User: How can a nanobody grip a site where oily side chains lie among acidic and polar ones? The target is the bacterial thiamine biosynthesis protein ThiF.

Target: MMDGFDLNSALVCEGIIGDGCGGGRVFFVEDETLKTFDPLTKSSTLLLEGIVDALSVSKKACIITISTKSQEIKYDLSLLQQI

Starting nanobody: EVQLLESGGGLVQAGDSLRLSCAASGRTSSLKSMGWFRQAPGKEREFVAAIIFIGGLTYYADSVKGRFTISRDNAKNTVYLQMNSLKPEDTAIYYCAADAKSLFALLEGEEPPDYWGQGTQVTVSS

Backbone model:
Amino acid sequence: MMDGFDLNSALVCEGIIGDGCGGGRVFFVEDETLKTFDPLTKSSTLLLEGIVDALSVSKKACIITISTKSQEIKYDLSLLQQI
Amino acid sequence: EVQLLESGGGLVQAGDSLRLSCAASGRTSSLKSMGWFRQAPGKEREFVAAIIFIGGLTYYADSVKGRFTISRDNAKNTVYLQMNSLKPEDTAIYYCAADAKSLFALLEGEEPPDYWGQGTQVTVSS
Repeated sequence: MMDGFDLNSALVCEGIIGDGCGGGRVFFVEDETLKTFDPLTKSSTLLLEGIVDALSVSKKACIITISTKSQEIKYDLSLLQQI
Repeated sequence: EVQLLESGGGLVQAGDSLRLSCAASGRTSSLKSMGWFRQAPGKEREFVAAIIFIGGLTYYADSVKGRFTISRDNAKNTVYLQMNSLKPEDTAIYYCAADAKSLFALLEGEEPPDYWGQGTQVTVSS
């Protein structure tokens, strides 16, 4: 069940607690930028810029995958860099 | 330009429920989030709850978690705050707020929200 989820929310995903890195945080693409929001500290952090035409963002373990019109981008949360 | 109009405030007794409404009008398609703040006499305005329009995520201040529920009716451009099990310490002017800058701006608190309503009084007597 996708609580609070609609078609426009493909650019937002939540980190599952216990699934590698980033549990409890929100990962999203906004203004061509991958960001993460931490509800405990109430702060956002920029992870990666230059993400043009993003269609979706997802997370499994420590890897964020962003699909765009032209490519697939992967970002490693443990390394804090694109891979 | 967005205008926010709150309604539903009033005088109730401890343990009662109230539902606040905030209707948004104007250029509402630019909004990324809406939420509620409150200000009790002699205190600073504090965050109560927020809803993020992409993903529908909701967030609450610890003092209201489990008692208050924020929700959205997209067809009416309206956000609601259902307040259950009200306590005298919930007495305050409740303000609707909205932001168009970023999804989590209301929670981060680094800048003022882009828009405020005029406020609606909630008074909870013991």

Expert: It must cover the oily surface while giving polar groups partners. Initially, binder Leu103, Phe104 and Leu107 in CDR3 together cover target Val26, Phe28 and Phe37, while binder Lys32 forms a salt bridge with target Glu30. Numbering is sequential along each chain. All structures and binding effects here are computed, not measured.

User: In the first trial, what does Glu108→Asp in CDR3 do to binding?

Expert: Predicted binding becomes weaker. Glutamate hydrogen-bonds to both the backbone and side chain of target Ser44. Aspartate loses the backbone bond, probably because it is one carbon shorter.

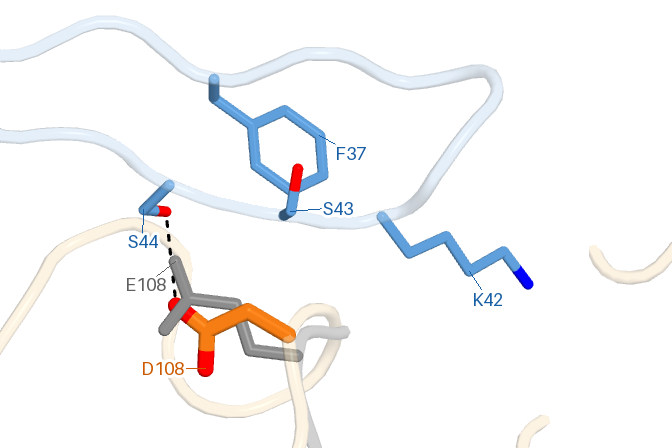
Glu108→Asp, with the old side chain gray, the new one orange, and target Phe37, Lys42, Ser43 and Ser44 blue. Throughout, dashed lines are the polar contacts of just the one model drawn; a bond that most other predictions lack is treated as absent in the text.

User: Does Phe104→Trp leave binding unchanged?

Expert: No, predicted binding drops sharply. Phenylalanine rests against target Val26, Phe28 and Phe37, whereas the tryptophan variant cannot be placed reliably. Its larger ring may not fit.

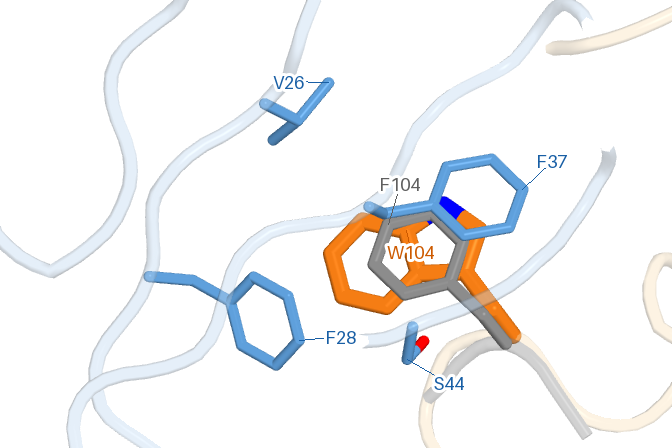
Phe104→Trp beside target Val26, Phe28 and Phe37.

User: With Ser102→Tyr and Leu107→Phe in CDR3, is binding tightened or loosened?

Expert: Greatly loosened, by prediction. Ser102 only grazes target Glu30, and Leu107 lies against target Phe37. With both enlarged, no dependable binding arrangement emerges. Crowding is plausible, but neither substitution can be blamed alone.

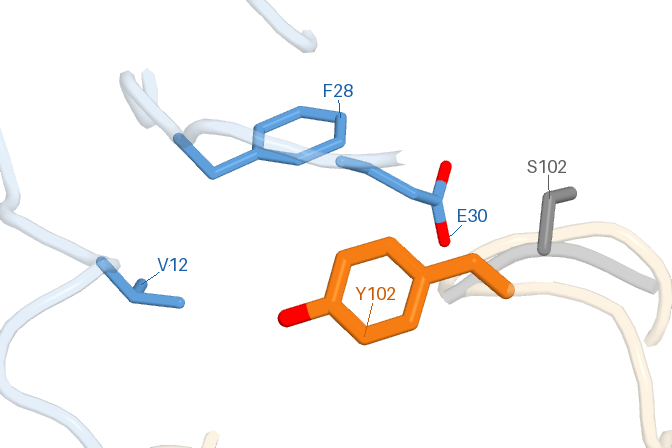
Ser102→Tyr, laid onto the earlier design's pose, near target Val12, Phe28 and Glu30.

User: What consequence does Leu103→Met have?

Expert: Predicted binding becomes stronger, making this the best design so far. Methionine keeps the contact with target Phe28 and the backbone hydrogen bond to target Glu30, but no longer presses against that glutamate. A flexible, unbranched chain may settle more easily here.

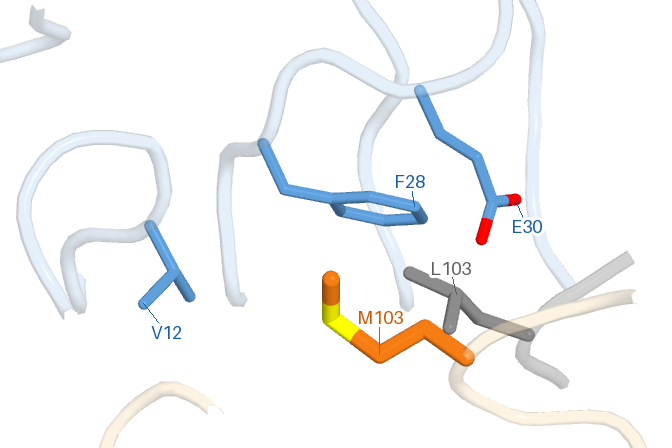
Leu103→Met beside target Val12, Phe28 and Glu30.

User: With Met103 carried forward, does Phe104→Tyr leave binding unchanged?

Expert: No, computed binding goes down. Tyrosine still meets target Phe28 and Phe37 but loses Val26, suggesting that its hydroxyl suits this oily patch poorly.

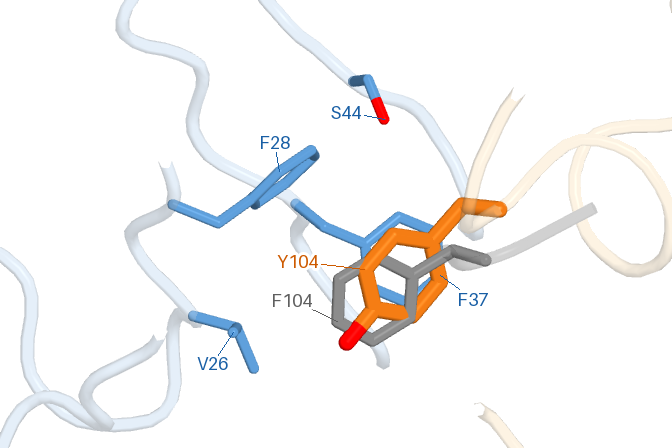
Phe104→Tyr beside target Val26, Phe28 and Phe37.

User: Does Phe104→Leu tighten or loosen binding?

Expert: It is predicted to loosen it greatly. Phenylalanine's packing gives way to an uncertain placement. Leucine is also hydrophobic, so the ring's size and flat shape probably matter too.

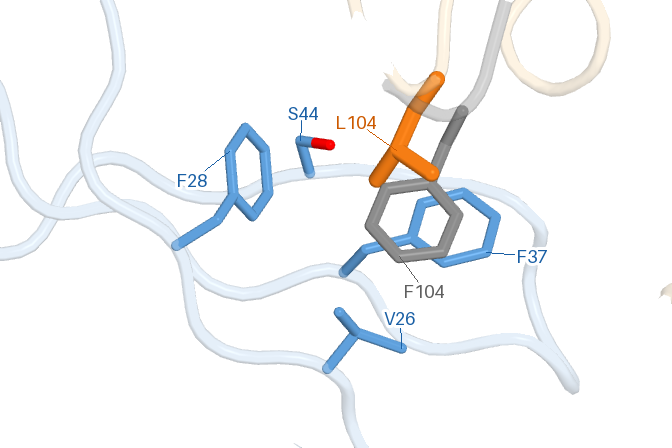
Phe104→Leu beside target Val26, Phe28 and Phe37.

User: What effect does Leu57→Tyr in CDR2 have?

Expert: Essentially none on predicted binding, so leucine stays. Tyrosine keeps leucine's contacts with target Glu14 and Val26 and also reaches Val12. Touching more surface does not necessarily help.

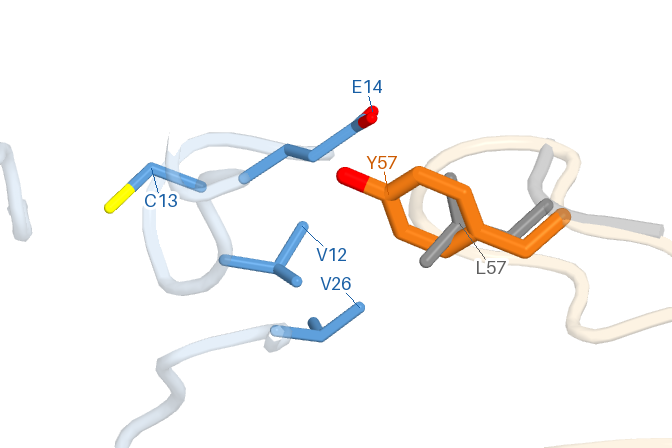
Leu57→Tyr beside target Val12, Glu14 and Val26.

User: Is binding unchanged by Phe104→Lys?

Expert: No, modelled binding falls steeply, with no trustworthy placement. Lysine would bring a charge where phenylalanine meets the target's valine and aromatic rings, which probably cannot make up for the water it must shed.

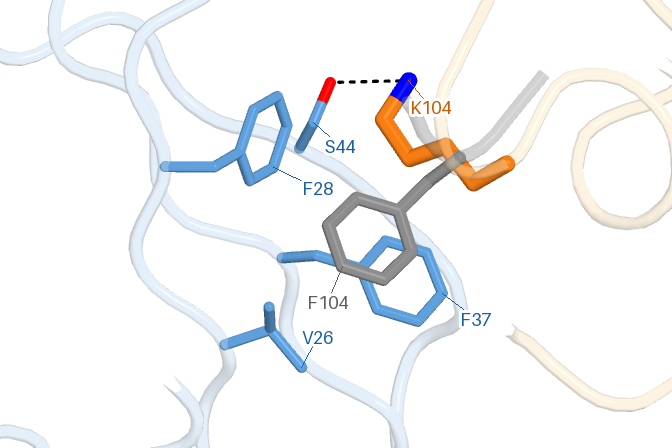
Phe104→Lys beside target Val26, Phe28 and Phe37.

User: With Glu108→Leu, is binding tightened or loosened?

Expert: Loosened, the prediction suggests. Leucine lies against target Phe37, Ser43 and Ser44, and binder Ser102 gains a hydrogen bond to target Glu30. That apparently fails to replace glutamate's hydrogen bonds to target Ser44.

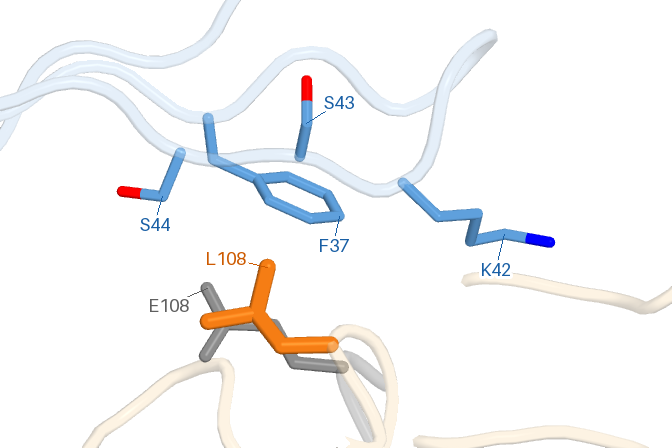
Glu108→Leu beside target Phe37, Ser43 and Ser44.

User: What follows from Ser29→Thr in CDR1?

Expert: Predicted binding is about the same, so serine stays. Threonine gives up serine's hydrogen bond and packing with target Asp3 and leans on target Gly4 instead. The backbone-to-backbone bond with Gly4 survives, perhaps explaining the tolerance.

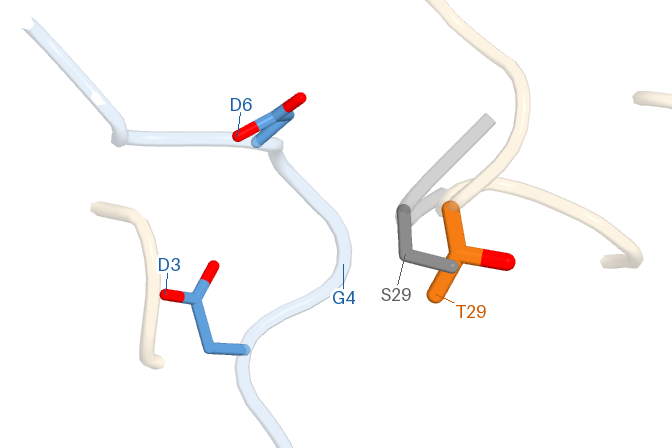
Ser29→Thr beside target Asp3, Gly4 and Asp6.

User: Does Leu57→Ile leave binding unchanged?

Expert: No, predicted binding goes down. Both isomers touch target Glu14 and Val26, so the contacts do not explain the loss.

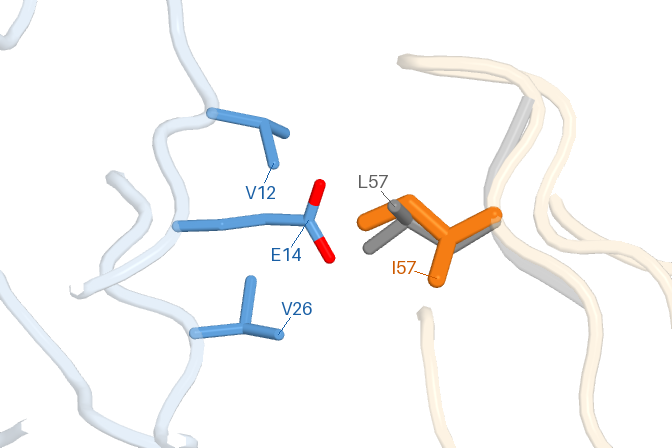
Leu57→Ile beside target Val12, Glu14 and Val26.

User: With Met34→Ile in CDR1 and Ala100→Ser in CDR3, is binding tightened or loosened?

Expert: Tightened, by prediction, and this becomes the best design so far. Residue 34 contacts target Phe5 before and after, while residue 100 has no stable target contact either way. Binder Thr28 and Ser29 gain backbone hydrogen bonds with target Asp3. The pair may help position CDR1, though their contributions cannot be separated.

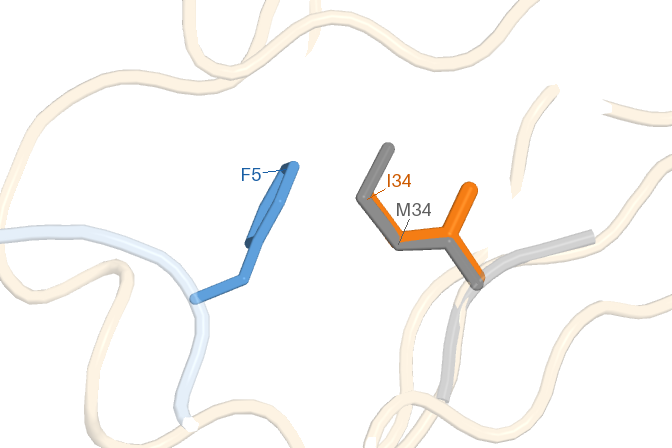
Met34→Ile beside target Phe5.

User: Keeping both, what do Gly26→Trp in CDR1 and Glu108→Tyr do?

Expert: Predicted binding becomes much weaker, and the complex has no reliable arrangement. Gly26 only brushes target Asp3, while Glu108 bonds to target Ser44. Losing those bonds or replacing a flexible glycine with a bulky ring could be responsible.

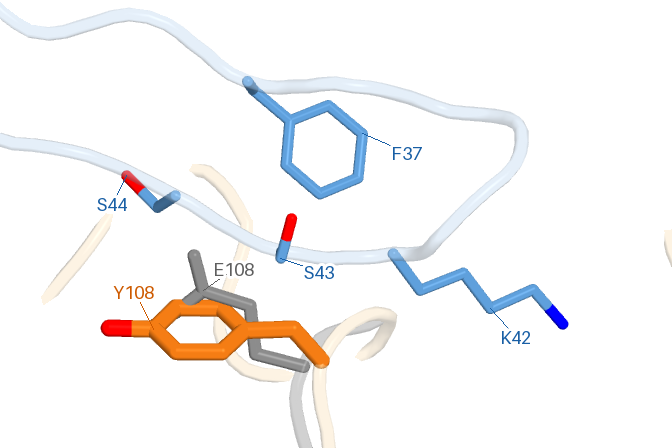
Glu108→Tyr beside target Phe37, Ser43 and Ser44.

User: Does Ile54→Arg in CDR2 leave binding unchanged?

Expert: No, computed binding goes up, giving the best design so far. Isoleucine touches target Val12, whereas arginine lies along target Asp6 and Asn8 and forms a salt bridge with Asp6. Binder Met103 now covers target Val12. The gain plausibly comes from matching an acidic loop with a positive charge while the valine stays covered.

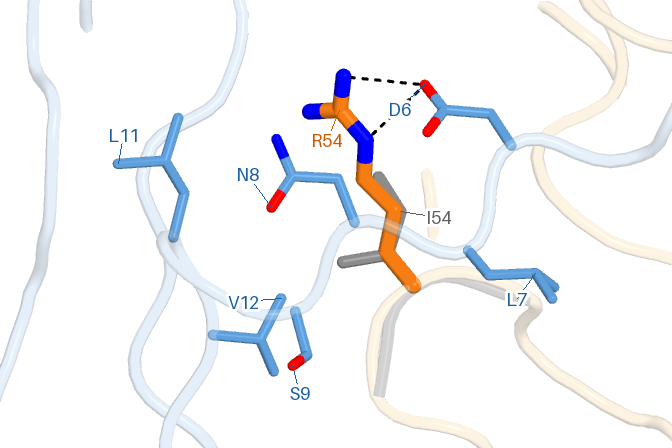
Ile54→Arg beside target Asp6, Asn8 and Val12.

User: With Arg54 in place, does Leu57→Ile tighten or loosen binding?

Expert: Seemingly neither, in the prediction, so leucine stays. Contacts with target Glu14 and Val26 again persist. The earlier penalty is absent, suggesting that a substitution's cost depends on the surrounding design.

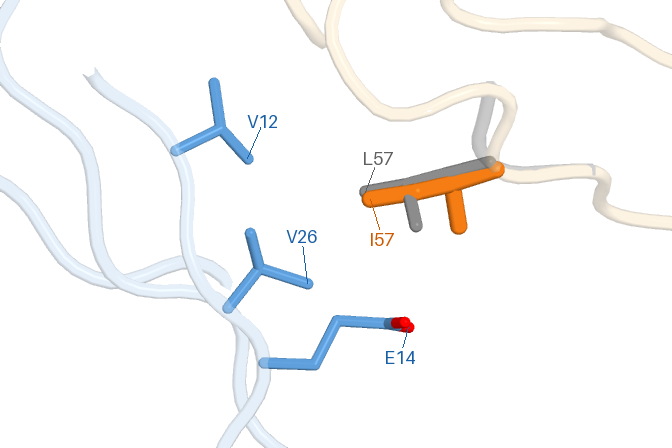
Leu57→Ile near target Val12, Glu14 and Val26.

User: What consequence does Glu108→Trp have?

Expert: Predicted binding becomes far weaker. Tryptophan rests on target Ser43 and Ser44 without glutamate's hydrogen bonds, although binder Ser102 gains one to target Glu30. Bulk seems a poor replacement for polar pairing here.

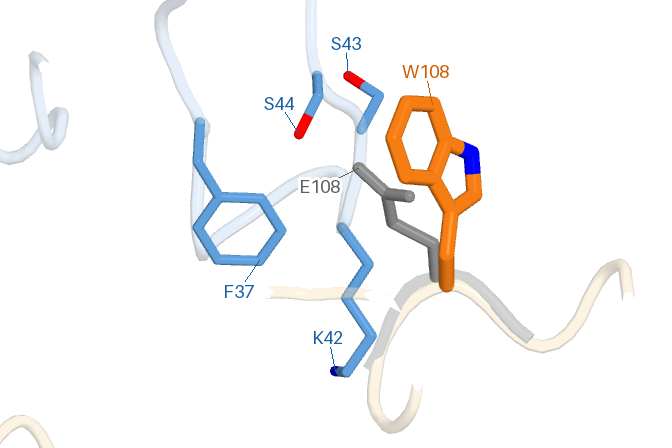
Glu108→Trp beside target Phe37, Ser43 and Ser44.

User: Does Thr28→His in CDR1 leave binding unchanged?

Expert: Yes, predicted binding is roughly unchanged, so threonine stays. Histidine keeps the hydrogen bond to target Asp3's backbone but shifts its packing from target Phe5 to Gly4. Binder Asn74 gains contact with Gly4 and a bond to Phe5's backbone, while binder Ser29 loses its bonds to Asp3 and Gly4. These changes may cancel.

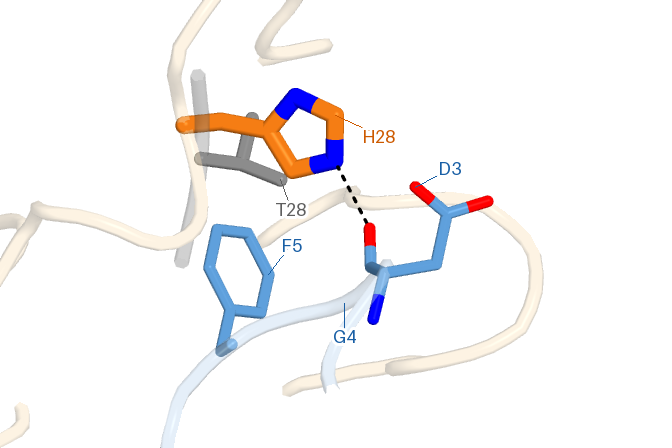
Thr28→His beside target Asp3, Gly4 and Phe5.

User: Which design is best overall?

Expert: The one carrying Met34→Ile, Ile54→Arg, Ala100→Ser and Leu103→Met. It is predicted to bind far better than the start, with a confidently modelled interface.

Final nanobody: EVQLLESGGGLVQAGDSLRLSCAASGRTSSLKSIGWFRQAPGKEREFVAAIIFRGGLTYYADSVKGRFTISRDNAKNTVYLQMNSLKPEDTAIYYCAADSKSMFALLEGEEPPDYWGQGTQVTVSS

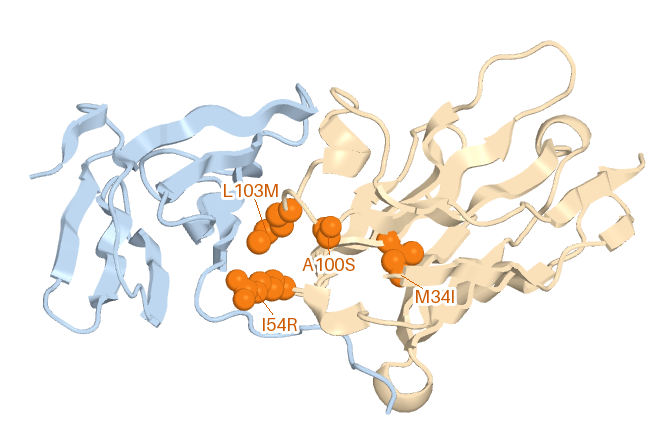
The final complex, with the target pale blue, the binder pale orange and the changed side chains as orange spheres.

User: What does this target want from a binder?

Expert: The predictions favor a closely fitted hydrophobic center: binder Phe104 against target Val26, Phe28 and Phe37, flanked by binder Leu107 and flexible Met103. Around it, they favor polar partners with enough reach, namely binder Glu108 for target Ser44 and binder Arg54 for target Asp6. Binder Lys32 keeps its salt bridge with target Glu30, though no trial tests it.

Along the target's N-terminal loop, the favored design places binder Ile34 against target Phe5 and hydrogen-bonds to target Asp3 through binder Thr28 and Ser29. Ile34 is supported only together with Ser100. Binder positions 28, 29 and 57 tolerate some change without predicted gain.

The predictions argue against resizing Phe104 or making it polar, shortening Glu108 or trading it for hydrophobic bulk, and putting aromatic rings at 102 and 107 together.